Q: The target is the phosphocarrier protein HPr from Corynebacterium: MATQHVHVGSKVGIHARPASVIAERASRFQEEILIELIDSPEPDNEPADASSTLMLMALGAGYGDEVTITSTNAVAVEQIAQLIAQDLSD

The starting nanobody, numbered sequentially, is: ELQLVESGGGLVQAGGSLTVSCAASGRTISGLPAGWSRQAPGKERELVAVISSSGRTVYADTVKGRFTISRDNAKNTLYLQMNSLKPEDTAMYYCAADIPERPPKLYWGQGTQVTVSG

Predicted structure:
């Protein structure tokens, strides 16, 4: 089980376009990849499947927020963390 | 292939209530993330409500406490109950569902118009 923390680099946060980019990359791996907003203000928040655009958007992760990426595949964790840290707002 | 068809939109007075529905066909949306977004004229589409694969719900702050998302798995249908409607809620409301394909695909309906006057 690999884990990494990263700050959201997209200036708009993880909205539709950044979420779709992350989900497409995550889908290339067979292993489940989970993303969780650190210190979420939502009491019933749950980890998001990184291959689901809607669940990524629902995290409520804004620019600079810290998220945790977890998977049994350490390469997937690294690649998804790198994407989350980029500004995907275009 | 999955198709999503929204219905139930219309004109409603401020303070009123309305339920919009999204009928899914071609594939079950049971156990898949699904939700509602809306787009007002001249604005970007914004997420309104999502129901997760496990049935947990998330709402945008602007609608929290007023809107309720639900799903009837037997009817393959997603609902959005909208109460205490405001003119600011006027928008085209779109149903969405995440299909865990490769590549993953976010499906959208054609939308149903909700207009809140008053």
């Amino acid at each position: 089980m690999a884990t990494q923390h990263v700050h959201v680099g997209s200036k708009v946060g993880i909205h539709a376009r950044p979420a779709s980019v992350i989900a497409e990359r995550a889908s290339r791996f067979q292993e489940e990849i989970l993303i969780e907003l650190i210190d979420s203000p939502e009491p019933d928040n749950e980890p998001a499947d990184a291959s689901s655009t809607l669940m990524l958007m629902a995290l409520g992760a804004g620019y600079g927020d810290e998220v945790t990426i977890t998977s049994t595949n350490a390469v997937a964790v690294e690649q998804i963390a790198q994407l989350i840290a980029q500004d995907l707002s275009d | 292939e999955l198709q999503l068809v929204e219905s139930g939109g219309g004109l409603v007075q401020a303070g009123g209530s309305l339920t919009v529905s999204c009928a899914a066909s071609g594939r079950t949306i049971s156990g898949l993330p699904a939700g509602w977004s809306r787009q007002a004229p001249g604005k970007e589409r914004e997420l309104v409500a999502v129901i997760s694969s496990s049935g947990r719900t998330v709402y945008a702050d602007t609608v929290k406490g007023r809107f309720t998302i639900s799903r009837d798995n037997a009817k393959n249908t997603l609902y959005l109950q909208m109460n205490s409607l405001k003119p600011e809620d006027t928008a085209m409301y779109y149903c969405a569902a995440d299909i865990p394909e490769r590549p993953p695909k976010l499906y959208w309906g054609q939308g149903t118009q909700v207009t809140v006057s008053g």

A: Every structure and outcome here is computed rather than measured.

Q: What do the binder mutations P to R at position 33 and T to E at 57 do?

A: P33 rests on target M55; T57 has no stable contact. The variant comes out behind in the prediction, although R33 keeps M55 and adds a salt bridge to target D49. These contacts don't explain the loss.

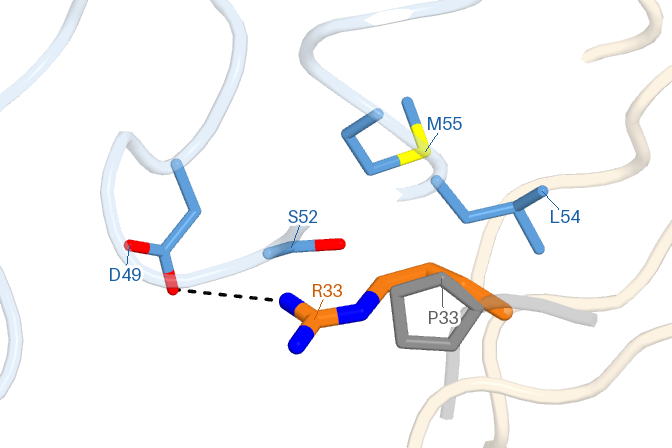
P to R at 33, old side chain gray and new orange, with target D49, S52, L54 and M55 in blue. Only one of the repeated predictions is pictured each time, with dashes for its possible hydrogen bonds; the discussion ignores those that don't recur across predictions.

Q: What about P to Y at 33, V to I at 50 and A to F at 96?

A: The originals touch target M55, A58 and L54, respectively. The modelled interface deteriorates sharply, leaving no reliable pose. The larger side chains may crowd this helix.

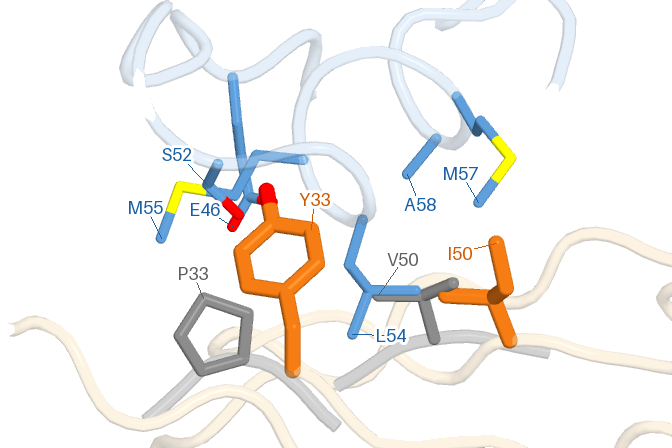
P to Y at 33 and V to I at 50, near target L54, M55 and A58.

Q: And A to M at 34, D to E at 98 and R to N at 102?

A: A34 grazes target L54. D98 hydrogen-bonds to target S52 and the T53 and L54 backbone, R102 to the target's S27 and R28 backbone. This is expected to hurt. The binder shifts and loses those backbone bonds, a plausible cause.

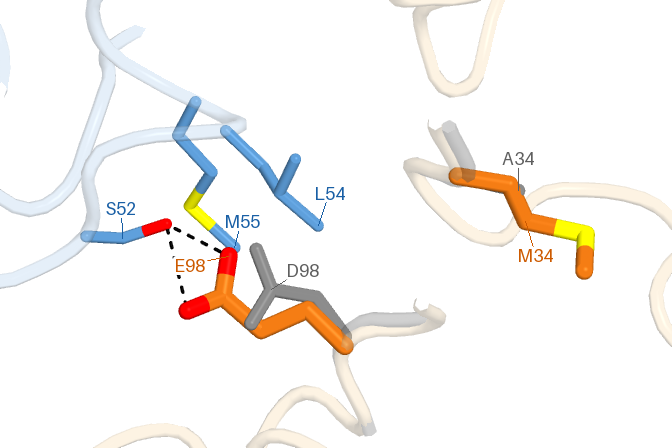
D to E at 98 and A to M at 34 near target S52 and L54, the old binder overlaid on the new pose.

Q: How about R to S at 56 and R to V at 102?

A: R56 forms a salt bridge with target E46; R102 bonds to the target's S27 and R28 backbone. The modelled interface improves, making this the best design so far. S56 hydrogen-bonds to E46, V102 has no steady partner, and binder V50 gains target M55. Serine may fit E46 more neatly, but neither mutation is isolated.

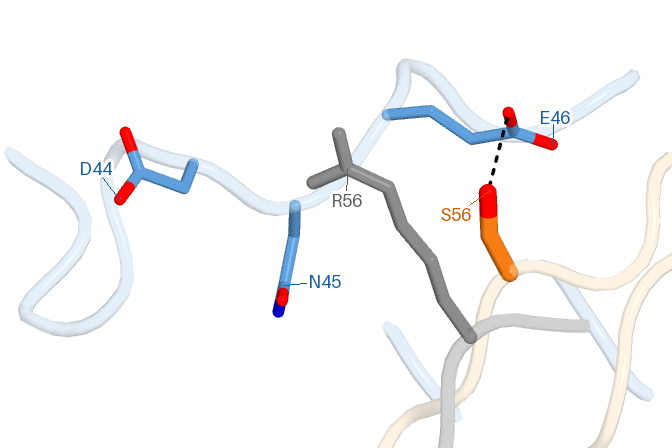
R to S at 56, near target N45 and E46.

Q: From there, S to D at 56 and D to L at 98?

A: S56 bonds to target E46, D98 to target S52, T53 and L54. The variant falls far behind in the prediction, without a dependable pose. Aspartate probably repels E46, and leucine's side chain cannot hydrogen-bond.

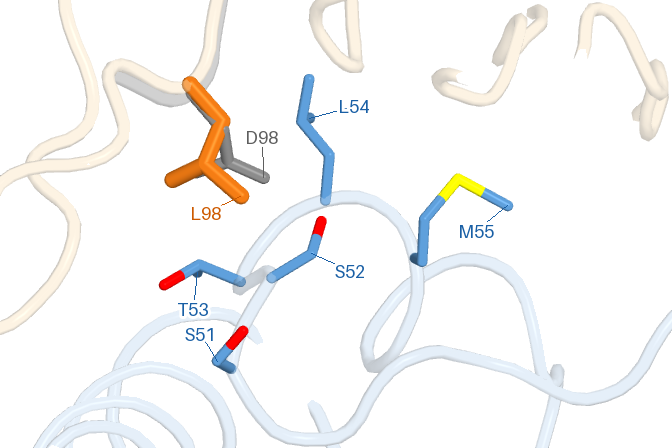
D to L at 98, overlaid on the earlier pose near target S52, T53 and L54.

Q: What of T to S at 57, D to E at 98 and P to A at 104?

A: T57 grazes target N45, D98 holds target S52 through L54, and P104 touches target E24 and S27. These mutations are expected to help and carry forward. E98 preserves the hydrogen bonds this time. A104 touches target S20, A23 and E24 and bonds to target T53, perhaps using the backbone NH that proline lacks.

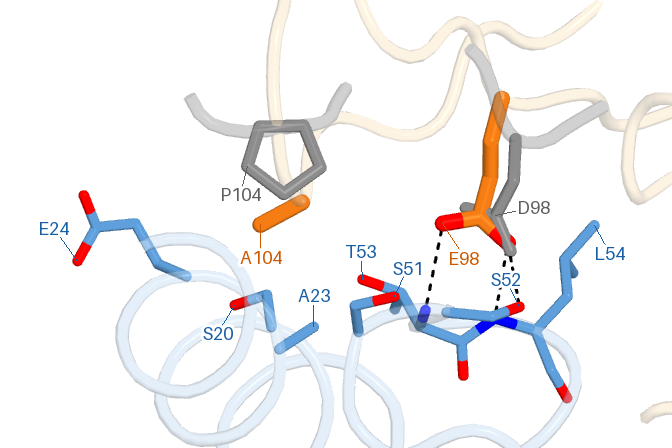
D to E at 98 and P to A at 104, near target S20, A23 and T53.

Q: Next, V to L at 58 and L to W at 106?

A: V58 touches target A58; L106 touches target T53 and L54. The modelled interface deteriorates badly. L58 spreads its contacts and W106 reaches target M57, but the pose shifts and binder K64 loses its salt bridge to target E42. Added bulk may displace the binder.

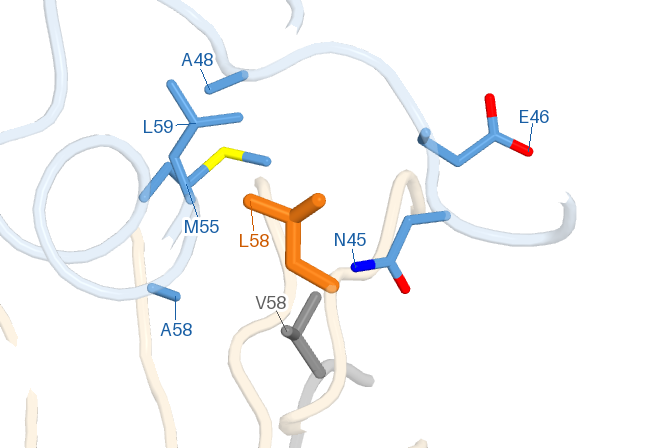
V to L at 58, near target N45, M55 and A58.

Q: And A to I at 104 with L to Y at 106?

A: A104 lies against target S20, A23 and E24, L106 against target T53 and L54. This pair is expected to hurt greatly. No convincing pose emerges, possibly from crowding around T53.

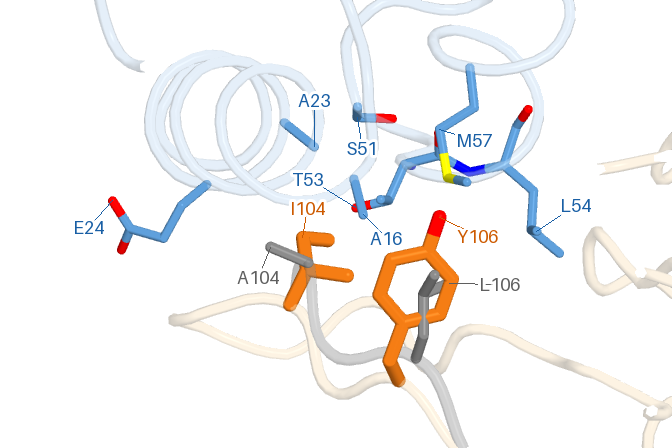
A to I at 104 and L to Y at 106, overlaid on the earlier pose near target A23 and T53.

Q: What about P to V at 33, V to I at 58 and A to P at 104?

A: P33 now only brushes target S52 and L54, V58 touches target A58, and A104 bonds to target T53. The variant comes out ahead in the prediction and becomes the best design so far. V33 covers target L54 and M55, and I58 adds target N45 and M55. This packing may outweigh the backbone bond lost with P104, which retains target A23.

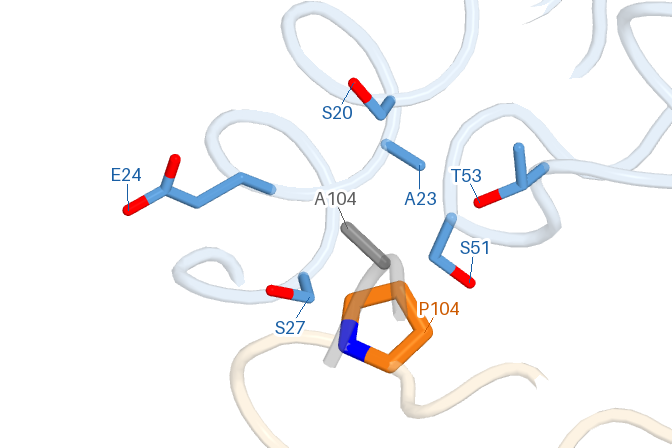
A to P at 104, near target A23 and T53.

Q: Then V to L at 33, S to K at 57 and P to A at 103?

A: V33 covers target L54 and M55, S57 skims target N45, and P103 touches target E24. The modelled interface deteriorates markedly. L33 keeps its partners, but A103 loses E24, and binder S52 loses target E46 and M55. An accompanying shift in pose may be responsible.

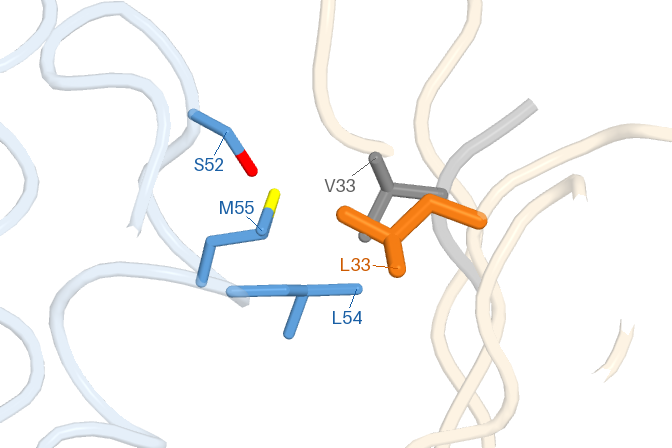
V to L at 33, near target L54 and M55.

Q: How do V to S at 50, S to T at 56 and P to F at 104 fare?

A: The originals contact target A58, E46 and A23, respectively. The prediction puts this variant far behind. T56 keeps its bond and F104 gains contacts, but S50 scarcely reaches A58, and binder S52 and I58 lose target M55. Poorer hydrophobic packing is a likely cost.

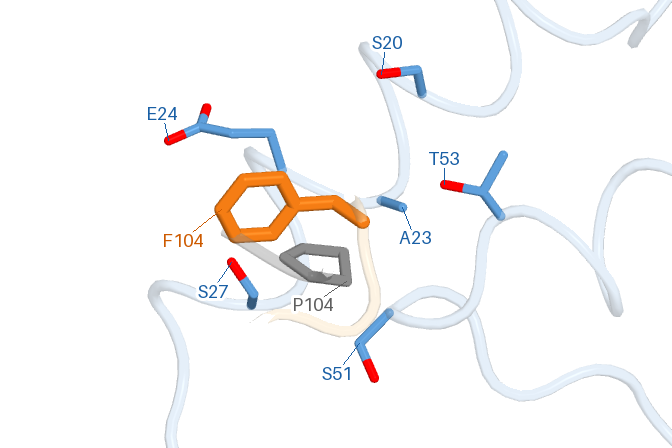
P to F at 104, near target A23, E24 and S27.

Q: And A to I at 34 with P to R at 103?

A: A34 grazes target L54; P103 rests on target E24. These are expected to hurt considerably. R103 forms a salt bridge with target D49, but binder V50 loses target A58 and binder S56 its bond to target E46, which may matter more.

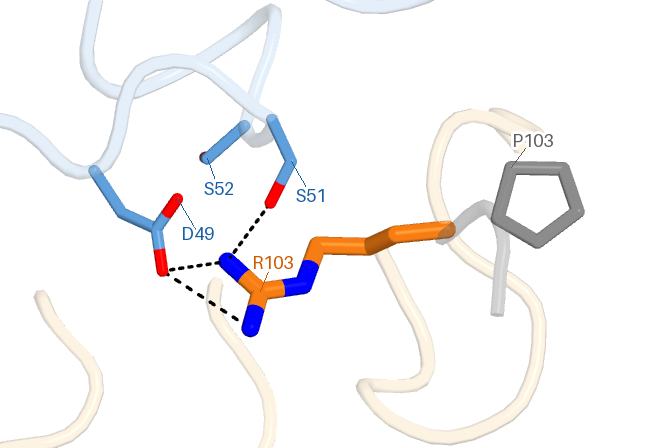
P to R at 103 near target D49 and S52, the old binder overlaid on the new pose.

Q: What about A to F at 96, E to I at 98 and P to K at 104?

A: A96 touches target L54, E98 bonds to target S52 through L54, and P104 touches target A23. The variant lands far behind in the prediction, its placement uncertain. Isoleucine cannot replace glutamate's bonds, and phenylalanine may crowd L54.

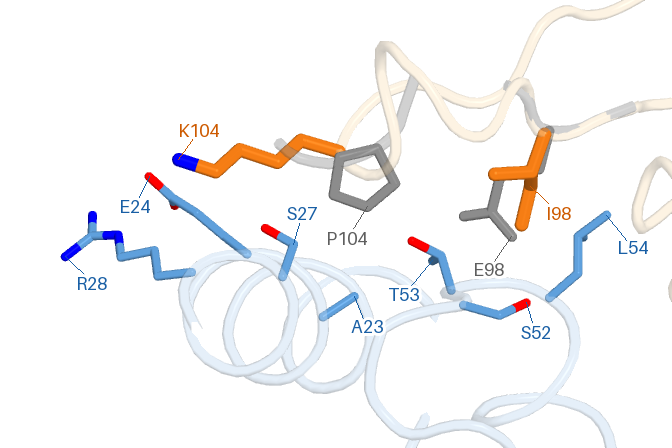
E to I at 98 and P to K at 104, overlaid on the earlier pose near target A23 and T53.

Q: Next, G to L at 35, S to H at 56 and P to M at 104?

A: G35 skims target L54, S56 bonds to target E46, and P104 meets target A23. The modelled interface deteriorates severely, with no trustworthy pose. All three residues grow, so crowding is possible.

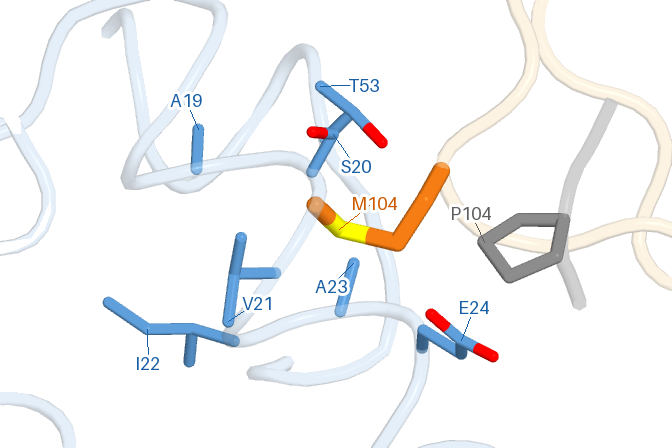
P to M at 104, overlaid on the earlier pose near target S20 and A23.

Q: And G to V at 35, S to D at 57 and E to T at 98?

A: G35 and S57 brush target L54 and N45; E98 holds target S52 through L54. This is expected to hurt badly, and no pose is dependable. Threonine may be too short to replace glutamate.

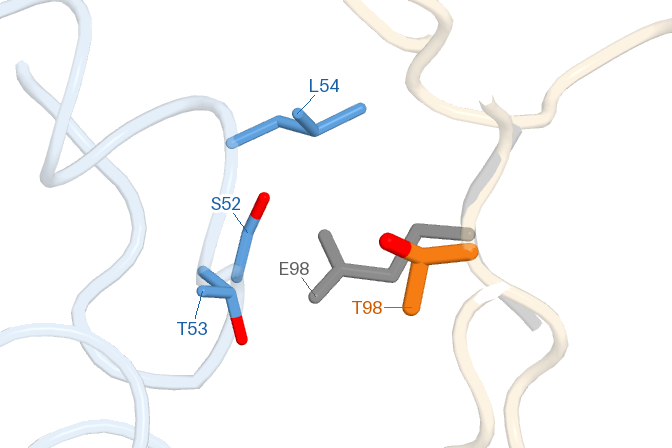
E to T at 98, overlaid on the earlier pose near target S52, T53 and L54.

Q: How about S to R at 52, S to D at 54 and L to I at 106?

A: Both binder serines hydrogen-bond to target E46; L106 touches target L54. The variant comes out far behind in the prediction. R52 forms a salt bridge with E46 and I106 keeps L54, but binder positions 54 and 56 lose their E46 bonds, perhaps partly through charge repulsion from D54.

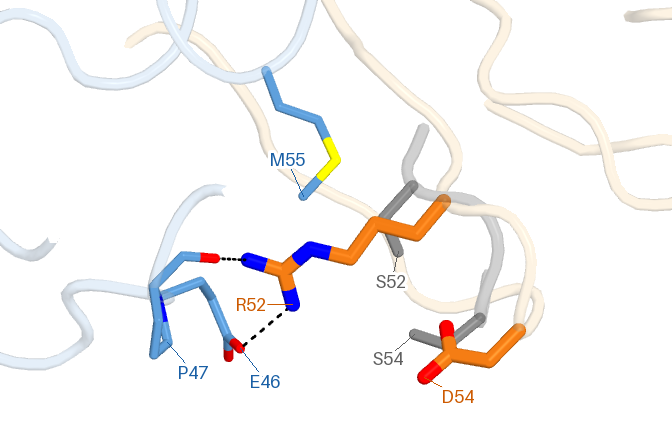
S to R at 52 and S to D at 54, near target E46 and P47.

Q: What of S to F at 57, E to S at 98 and E to R at 101?

A: S57 and E101 graze target N45 and S27; E98 bonds to target S52 through L54. The modelled interface deteriorates steeply. R101's backbone bonds to target S51, but S98 loses target T53, probably for lack of reach, and binder V102 loses target S27 and R28.

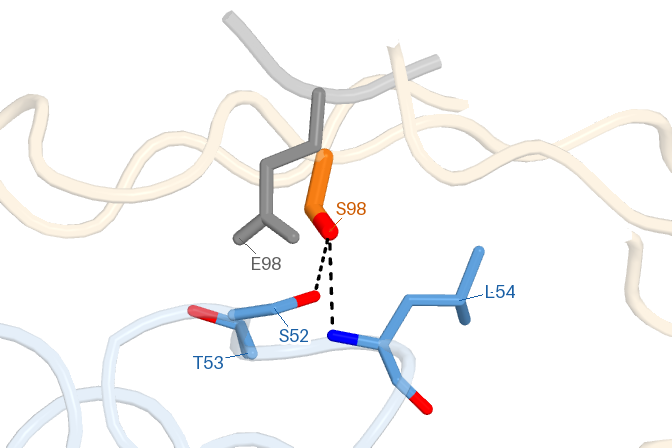
E to S at 98, near target S52, T53 and L54.

Q: Which design is best overall?

A: The one carrying V33, S56, S57, I58, E98 and V102, far ahead of the start in the prediction: ELQLVESGGGLVQAGGSLTVSCAASGRTISGLVAGWSRQAPGKERELVAVISSSGSSIYADTVKGRFTISRDNAKNTLYLQMNSLKPEDTAMYYCAAEIPEVPPKLYWGQGTQVTVSG

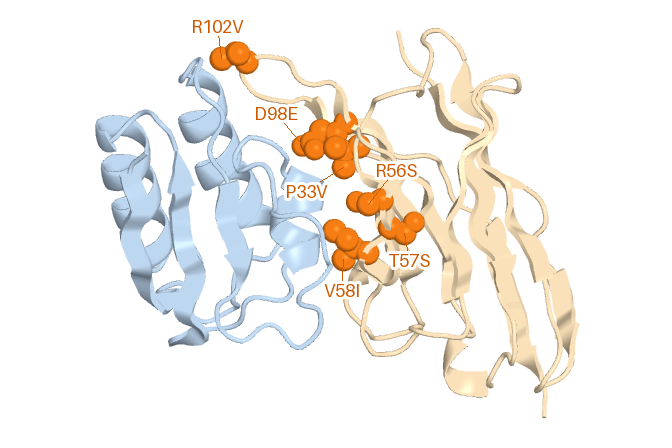
The final complex, target pale blue and binder pale orange, with side chains that differ from the start as orange spheres.

Q: What does this target want from a binder?

A: The predictions favor an acidic residue at binder position 98, accepting hydrogen bonds from target S52 and the helix backbone at T53 and L54. They favor serines at 52, 54 and 56 around target E46, and lysine at 64 opposite target E42.

Modest hydrophobic residues, binder V33, L47, V50, I58, A96 and L106, cover the target's L54 to A58 helix, while binder V102, P103 and P104 line its A23 to R28 helix.

Variants with bulk at 35, 96 or 106, aspartate at 54 or 56, or no acid at 98 fare poorly in the predictions, and new salt bridges do not rescue lost contacts. Since the mutations always come in groups, these individual preferences remain inferences.